User: The target is a polyhydroxyalkanoic acid system protein.

Target sequence: MRIERNYKASQQEAIQKIDSFLDELMKRDFPGGVVVKEPTKSWSGNTMDFSFKLKKGLISTKIAGDIQVENGKIIMNSDLPGLVKTFVSEDKISDVIGQQIDSLFGTKNG

Starting antibody Fv, with its heavy chain (HC) and light chain (LC) each numbered sequentially: VH: QVQLVQSGAEVKKPGASVKVSCKAFGYTFTKAAIHWVRQAPGQGLEWVGWIILEDGQTNYAQKFQGRVTMTRDTSISTAYMELSRLRSDDTAVYYCARKKNGPNYFDIWGQGTMVTVSS VL: DIQMTQSPSSVSASVGDRVTIACRASESIGKELNWYQQRPGKAPQLLIYAASKLQSGVPSRFSGSGSGTDFTLTINSLQPEDFATYYCQQLDVTSSTFGGGTKLEIK

Structure prediction before any mutation:
């Protein structure tokens, strides 16, 4: 899965917003009893490597990827695990994540 | 043609194990889950569990925890269900069913495998 | 686990009749409900998914409705090939549950 979004802010401000967003996302409870556990993030320059586990009941799966914060553009890559792709549309996931990223900057770009 | 073809009927004694196979044809095997569903004679459908074919992750109905094992061999596009410590109330037709990635329904079913457990 | 209650357990009807089958979930499942038809000695076949969407190749006399906990399968103008058993199904990542079934018999 690859997501690209444009933004209007400084690169430094975008890095701070992405860093805070991942912190808040990893504390959130999701619909259907899905919770996030064992979050990690690590910055190398303008690229953040991340991972976390999605859990529902006794079932868990690991999500991992990276977010590249370029000047005026955010690029997210993640190889979704088979469990996630089996039960949720990849296009729907991309749309939701893209809208979440856009909302960080107040951008309404269609 | 997309289809699931199951192994033949089995007759077992109580305490034995059975392993049913489900071979897939005509689609990308790993872009799905296989669910196993059983039906005792004259009864309704009972879900046994699923296996995610890409990575082999499994989930079993609580009733079958500790007695069922689901596996797959991607090189021959085949899923397996093994049920151990058989008892007479395990007598049923066992179906494999495909859940494609994305949609939450079973679109293709195997023909069923009758497993009879009798002394 | 979610329980699925299906009613009636059996229906006796004639060709041309309209038949309605109900399914109730023990908690809200949104529109994540499927209907299957099973003819004697055969595997089940999908009729309806997402409560109301017809699977390809299913005749338009079949329809589904409902959301939340209460769901209905309707067969308009019953045909001879419709005498079978019908199952509703809930499915999510943790489990799947079928209703007890409704056997539709010729009168």
């Amino acid at each position: 899965m690859r997501i690209e979004r444009n933004y209007k802010a400084s690169q430094q401000e975008a890095i701070q917003k992405i860093d805070s967003f991942l912190d808040e996302l990893m504390k959130r409870d999701f619909p259907g009893g899905v919770v996030v556990k064992e979050p990690t993030k690590s910055w190398s320059g303008n690229t953040m490597d991340f991972s976390f586990k999605l859990k529902k009941g006794l079932i868990s799966t690991k999500i991992a990827g990276d977010i590249q914060v370029e000047n005026g553009k955010i690029i997210m890559n993640s190889d979704l695990p088979g469990l996630v792709k089996t039960f949720v549309s990849e296009d729907k996931i991309s749309d939701v994540i893209g809208q979440q990223i856009d909302s960080l900057f107040g951008t309404k770009n269609g | 043609q997309v289809q699931l073809v199951q192994s033949g009927a089995e007759v077992k004694k109580p305490g034995a194990s059975v392993k049913v196979s489900c071979k897939a044809f005509g689609y990308t095997f790993t872009k799905a889950a296989i669910h196993w569903v059983r039906q005792a004679p004259g009864q309704g459908l009972e879900w046994v569990g699923w296996i995610i074919l890409e990575d082999g992750q499994t989930n079993y109905a609580q009733k079958f925890q500790g007695r069922v094992t689901m596996t797959r061999d991607t090189s021959i596009s085949t899923a397996y269900m093994e049920l151990s410590r058989l008892r007479s109330d395990d007598t049923a037709v066992y179906y494999c069913a495909r859940k494609k990635n994305g949609p939450n329904y079973f679109d293709i079913w195997g023909q069923g495998t009758m497993v009879t457990v009798s002394s | 686990d979610i329980q699925m209650t299906q009613s009636p357990s059996s229906v006796s009807a004639s060709v041309g009749d309209r038949v309605t089958i109900a399914c109730r979930a023990s908690e809200s499942i949104g529109k994540e409900l499927n209907w299957y038809q099973q003819r004697p000695g055969k595997a089940p076949q999908l009729l309806i998914y997402a409560a109301s969407k017809l699977q390809s190749g299913v005749p338009s006399r079949f329809s589904g409705s409902g959301s939340g906990t209460d769901f209905t399968l309707t067969i308009n103008s019953l045909q001879p090939e419709d005498f079978a058993t019908y199952y509703c199904q809930q499915l999510d990542v943790t489990s799947s549950t079928f209703g007890g079934g409704t056997k539709l018999e010729i009168k």

Model: Every structure and outcome here is a computed prediction, with no experimental confirmation.

User: Up, down or flat: how does the first round's swap, HC I52M, affect binding?

Model: Down, and sharply, in the prediction. In CDR-H2, methionine touches target G82, L83 and T86 just as isoleucine does. However, HC W50 loses target F87, and HC E54 loses its contact with target G82 and its salt bridge to K85. The longer, unbranched side chain may disturb its neighbours' fit. HC I52 stays.

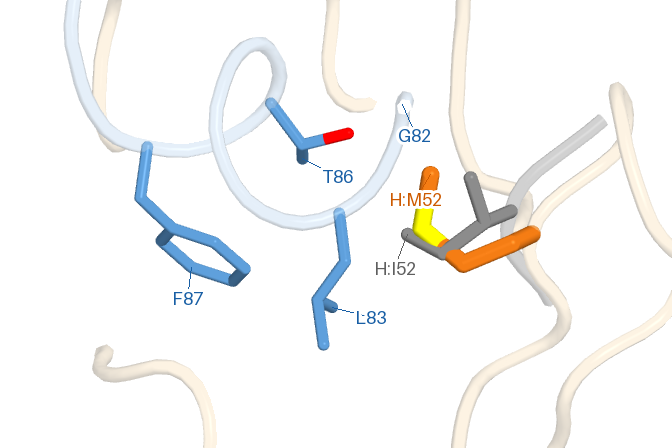
HC I52M, with the old side chain gray, the new one orange and target G82, L83, T86 and F87 blue. Only one of the repeated predictions is pictured each time, with dashes for its possible hydrogen bonds; the discussion ignores those that don't recur across predictions.

User: Tell me what HC H35Q does to affinity for the target.

Model: It leaves predicted affinity about unchanged. Histidine and glutamine both only graze target F87 from this CDR-H1 position, so probably neither contributes much. The swap is not kept.

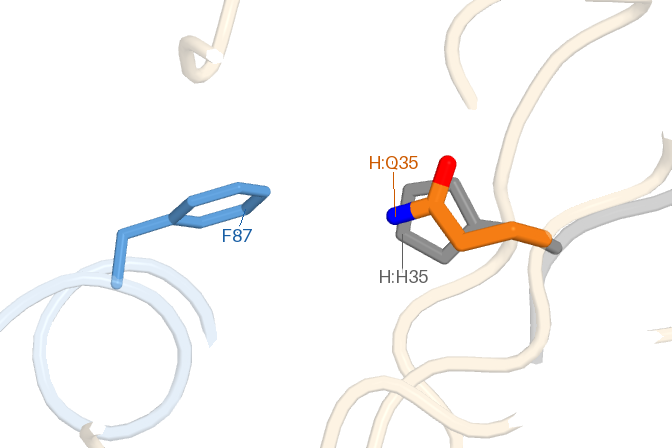
HC H35Q beside target F87.

User: What happens to affinity when HC K99H + LC V93I is introduced?

Model: Predicted affinity rises. In CDR-H3, histidine preserves lysine's hydrogen bond to the target T86 backbone and its packing against T86 and F87. In CDR-L3, isoleucine keeps valine's contacts with target L83 and F87 and, being a carbon larger, also reaches I59.

Elsewhere, HC E54 gains a hydrogen bond to the target G82 backbone, and HC N104 settles against target F87 and bonds to its backbone. LC D92 loses its salt bridge to target K56. Fuller coverage of the hydrophobic patch may outweigh that loss, though neither swap can be credited alone. Both carry forward in the best design so far.

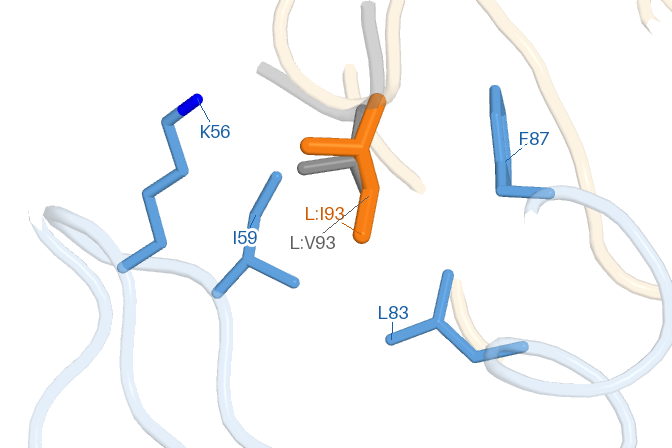
LC V93I among target K56, I59, L83 and F87.

User: Rate HC P103N + LC I93E for its effect on binding.

Model: Neutral, most likely, as modelled. HC 103, in CDR-H3, only brushes target T86 either way. Glutamate at LC 93 gives up target I59 and L83, keeps F87 and forms a salt bridge with K56, while HC E54 loses its bond to target G82. The new charge pair may offset the lost contacts. Neither swap is kept.

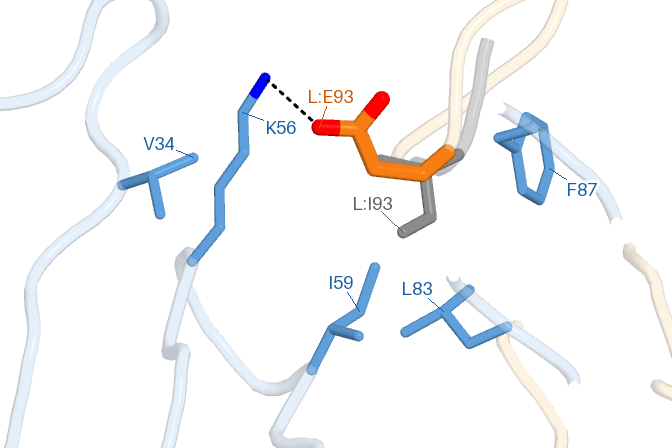
LC I93E with target K56, I59, L83 and F87.

User: Is binding up, down or flat with HC H99Y + LC D92G?

Model: Predicted to be far down. In the best design so far, HC H99 bonds to the target T86 backbone and rests against T86 and F87, while LC D92 in CDR-L3 only skims F87. The variant cannot be placed reliably on the target, so its contacts are unknown. Tyrosine may be too bulky, or glycine may loosen the light-chain loop. Both are dropped.

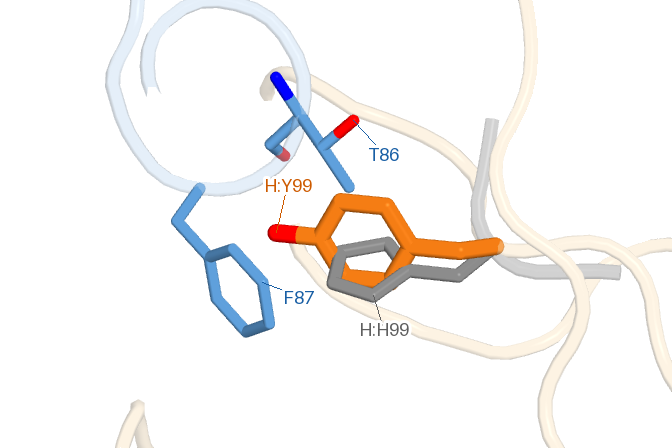
HC H99Y laid onto the earlier design's pose, near target T86 and F87.

User: What does HC I52V + HC N104S do to affinity?

Model: It lowers predicted affinity. Valine still meets target G82 and L83 but no longer reaches T86. Serine, in CDR-H3, loses asparagine's packing and hydrogen bond at target F87, leaving only a faint touch. HC D55 gains a bond to the target L83 backbone as HC E54 loses its bond to G82. Both replacements seem too short for the original contacts, and neither is kept.

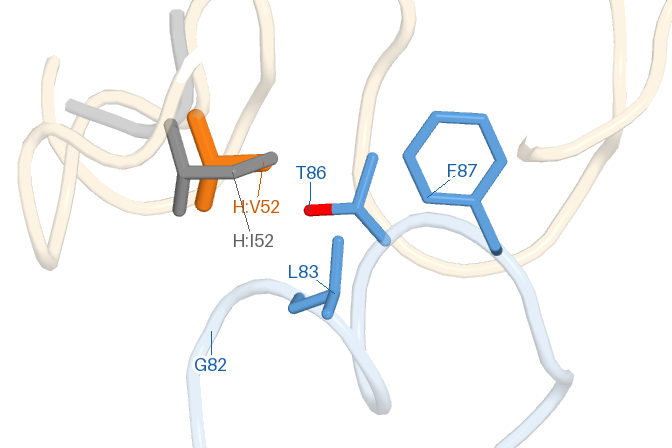
HC I52V facing target G82, L83, T86 and F87.

User: What happens to affinity with LC K31S?

Model: Computed affinity holds steady. This CDR-L1 position makes no lasting contact with the target as lysine or serine, which probably explains why removing the charge matters little. LC K31 stays.

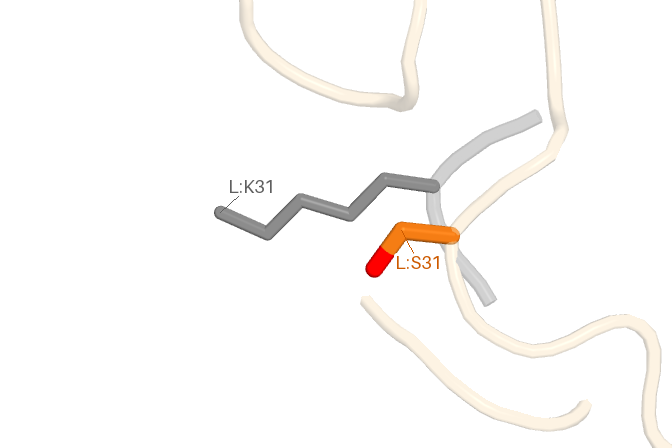
LC K31S, with no target residue close enough to draw.

User: How would you rate HC N101W?

Model: Most likely beneficial to predicted binding. This CDR-H3 tryptophan retains asparagine's packing against target K85 and T86, still hydrogen-bonds to T86, and extends to G82. In exchange, HC E54 loses its packing against target G82 and its salt bridge to K85, and HC G102 loses its backbone bond to target T86. The broad ring plausibly repays those losses by covering more of the target's helix. HC N101W joins the best design so far.

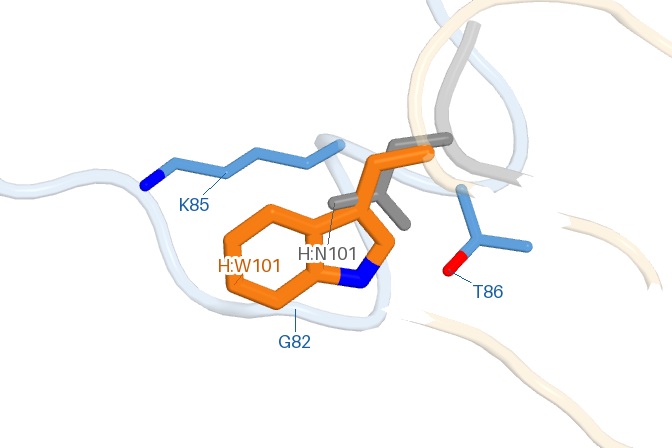
HC N101W alongside target G82, K85 and T86.

User: Up, down or flat for HC G102E?

Model: Predicted binding is steeply down. This CDR-H3 glycine makes a backbone-to-backbone hydrogen bond with target K85, whereas the glutamate variant has no dependable bound arrangement. Such a close approach may leave no room for a side chain, or need a backbone shape that glycine adopts most easily. The glycine stays.

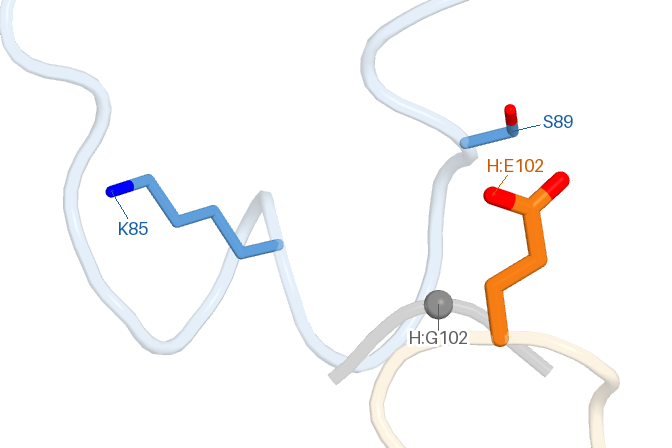
HC G102E laid onto the earlier design's pose, near target K85 and S89.

User: Tell me what HC W101Y + HC P103Q does to affinity.

Model: It leaves modelled affinity roughly unchanged. Tyrosine lies against target K85 and T86 but lacks tryptophan's G82 contact and T86 hydrogen bond. Glutamine, like proline, hardly meets T86.

HC E54 regains its salt bridge to target K85 but loses its bond to G82. HC G102 recovers its bond to target T86, and HC W50 loses target I59. These trades appear to cancel, suggesting that another aromatic ring can serve at HC 101. The best design so far stands.

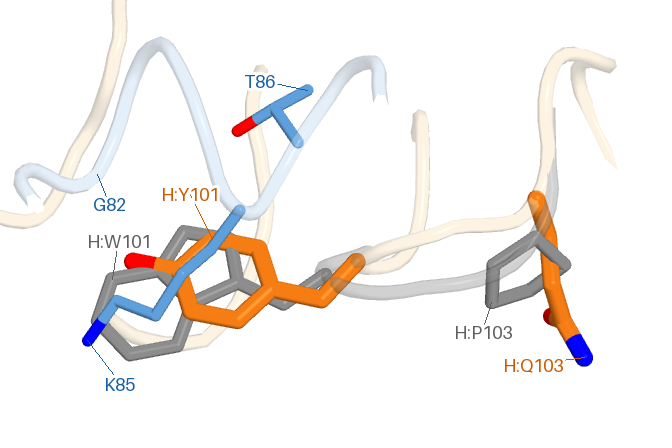
HC W101Y + HC P103Q with target G82, K85 and T86.

User: What happens when HC W50Q + HC E54H is introduced?

Model: Predicted affinity falls a long way. Before these CDR-H2 swaps, HC W50 spans target I59, L83 and F87, and HC E54 bonds to the target G82 backbone. Afterwards, the placement is too uncertain to read contacts from. Taking a large ring off a hydrophobic patch is a plausible cause, but the histidine may contribute. Both are discarded.

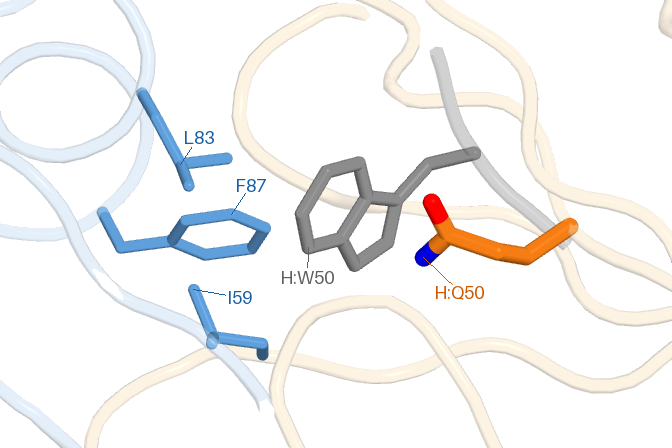
HC W50Q with target I59, L83 and F87.

User: Rate HC W50Y + HC I52Y.

Model: Most likely very harmful to predicted binding. HC Y50 keeps target L83 and F87 but loses I59, and HC Y52 keeps target G82 and L83 but loses T86. Hydrogen bonds from HC E54, Q57 and W101 to target G82, S60 and T86, respectively, also disappear.

New contacts do form: HC W101 bonds to the target G82 backbone, LC E32 makes a salt bridge with target K92, and LC L91 meets target F87. The tyrosines seem to shift the interface into a poorer fit, and neither carries forward.

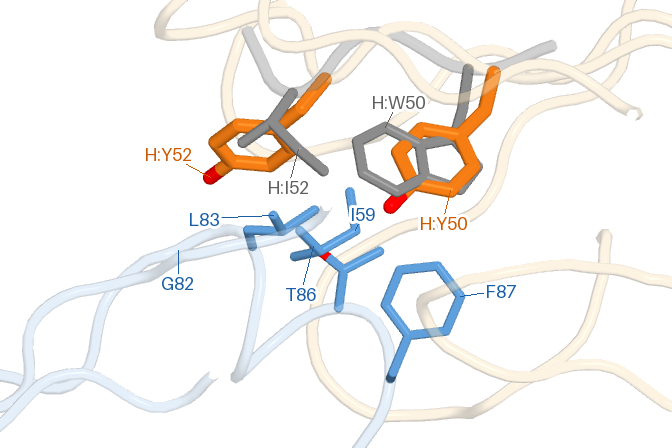
HC W50Y + HC I52Y among target I59, G82, L83, T86 and F87.

User: Does HC H99F + HC P103L send binding up, down or leave it flat?

Model: Far down, by prediction. The original histidine bonds to target T86 and nestles against T86 and F87, while the proline only brushes T86. No trustworthy complex emerges for the variant. As with tyrosine, a ring larger than histidine's may not fit at HC 99, though both rounds include another swap, and losing proline could alter the loop. Neither change is kept.

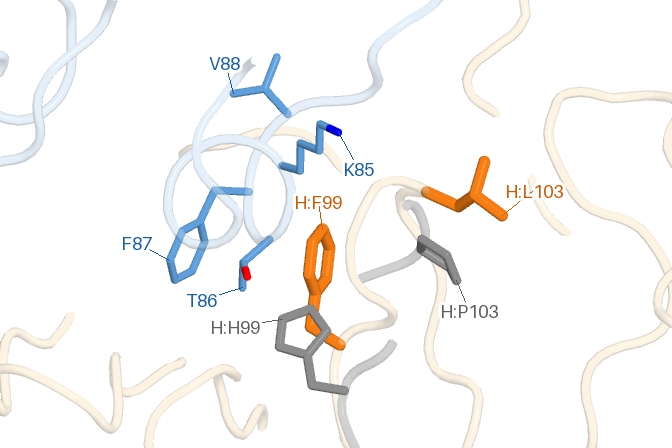
HC H99F + HC P103L near target K85, T86, F87 and V88.

User: What does HC G102Y + LC I93S do to affinity?

Model: It greatly lowers predicted affinity, and the variant's position on the target is unresolved. Tyrosine could crowd the glycine's backbone bond to target K85, while small, polar serine is a poor substitute for isoleucine against target I59, L83 and F87. Either could be responsible, and both are dropped.

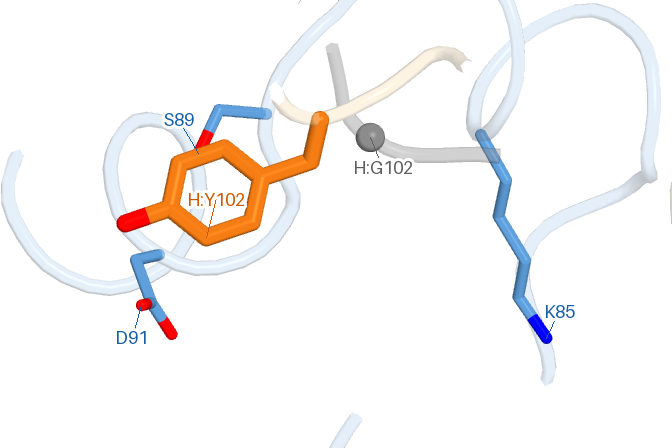
HC G102Y laid onto the earlier design's pose, near target K85, S89 and D91.

User: What happens to affinity with HC E54D + LC I93E?

Model: Computed affinity falls sharply, with no reliable structure to show why. The shorter aspartate might miss HC E54's bond to target G82, while glutamate puts a charge where isoleucine covers target I59, L83 and F87. Yet LC I93E is about neutral alongside HC P103N in an earlier round, so its effect may depend on its surroundings. The pair is set aside.

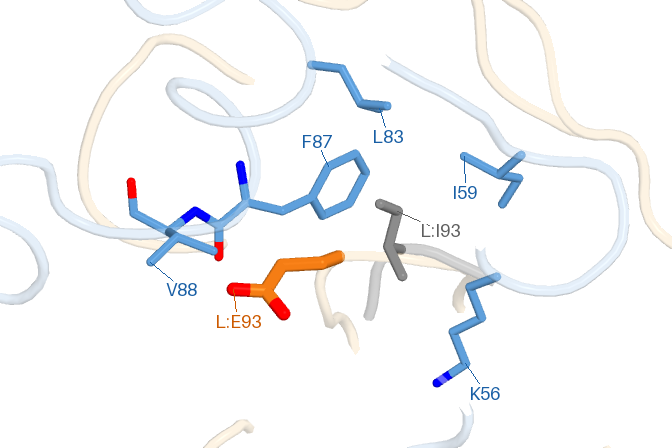
LC I93E laid onto the earlier design's pose, near target K56, I59, L83 and F87.

User: Rate HC W101D as a change to binding.

Model: Most likely very harmful, as predicted. Tryptophan covers target G82, K85 and T86 and bonds to T86, but the aspartate variant finds no convincing placement. Since similarly sized asparagine supports an interface here, the negative charge may matter as well as the lost ring. HC W101 stays.

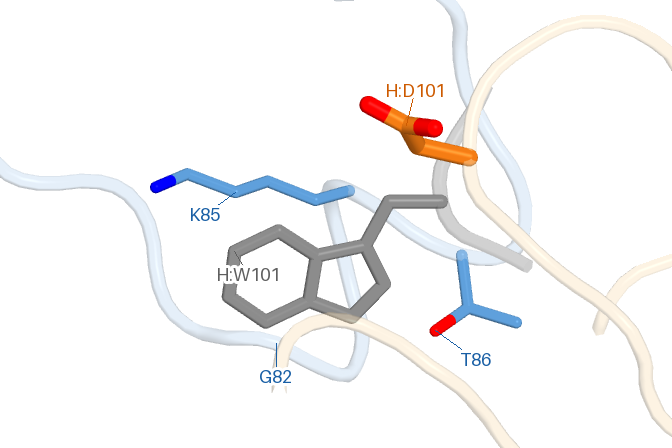
HC W101D laid onto the earlier design's pose, near target G82, K85 and T86.

User: Up, down or flat: how does HC Q57F affect binding?

Model: Down, in the prediction. This CDR-H2 glutamine hydrogen-bonds to the backbone of target S60, in a strand. Phenylalanine's side chain cannot make that bond and only grazes S60. LC I93 picks up a contact with target K56, apparently too little to compensate. The glutamine stays.

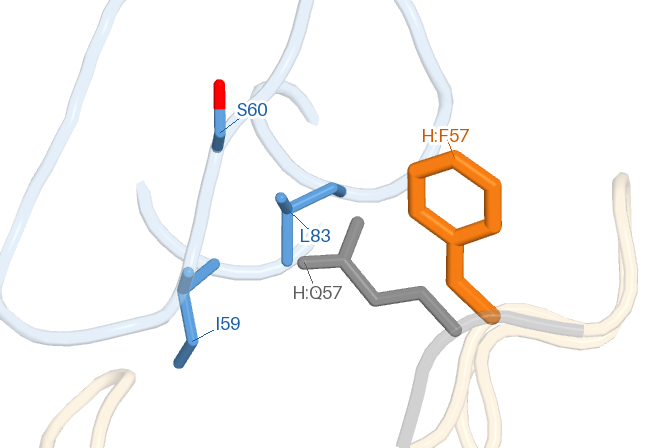
HC Q57F near target I59, S60 and L83.

User: Which design is best overall?

Model: The one carrying HC K99H + HC N101W + LC V93I. It is predicted to bind far better than the starting design, with moderate confidence in the modelled interface.

Final sequence: VH: QVQLVQSGAEVKKPGASVKVSCKAFGYTFTKAAIHWVRQAPGQGLEWVGWIILEDGQTNYAQKFQGRVTMTRDTSISTAYMELSRLRSDDTAVYYCARHKWGPNYFDIWGQGTMVTVSS VL: DIQMTQSPSSVSASVGDRVTIACRASESIGKELNWYQQRPGKAPQLLIYAASKLQSGVPSRFSGSGSGTDFTLTINSLQPEDFATYYCQQLDITSSTFGGGTKLEIK

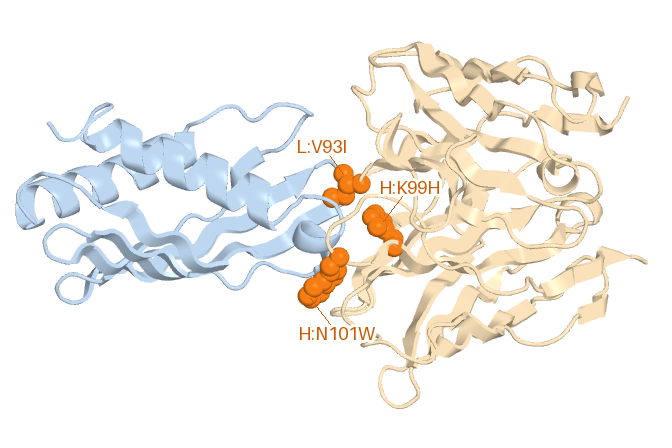
The whole final complex, with the target pale blue, the binder pale orange and side chains that differ from the start as orange spheres.

User: What does this target want from a binder?

Model: The predictions favor hydrophobic cover over target I59, L83 and F87, supplied by HC W50 and LC I93, with HC N59 against target I59 and LC T94 against target K56. Along the target helix from G82 to T86, they favor branched isoleucine at HC 52 and a broad aromatic ring at HC 101, where tryptophan is the only swap to give a gain by itself.

They also favor hydrogen bonds to the target's backbone: HC E54 to G82, HC Q57 to S60, HC H99 to T86 and the backbone of HC G102 to K85. Salt bridges appear more expendable, since each improving round gives one up.

The clearest things to avoid are methionine at HC 52, phenylalanine at HC 57 and acidic residues at HC 101 or 102. Paired swaps also suggest caution about replacing HC W50, resizing HC I52, shortening HC N104, or putting larger rings at HC 99 or 102.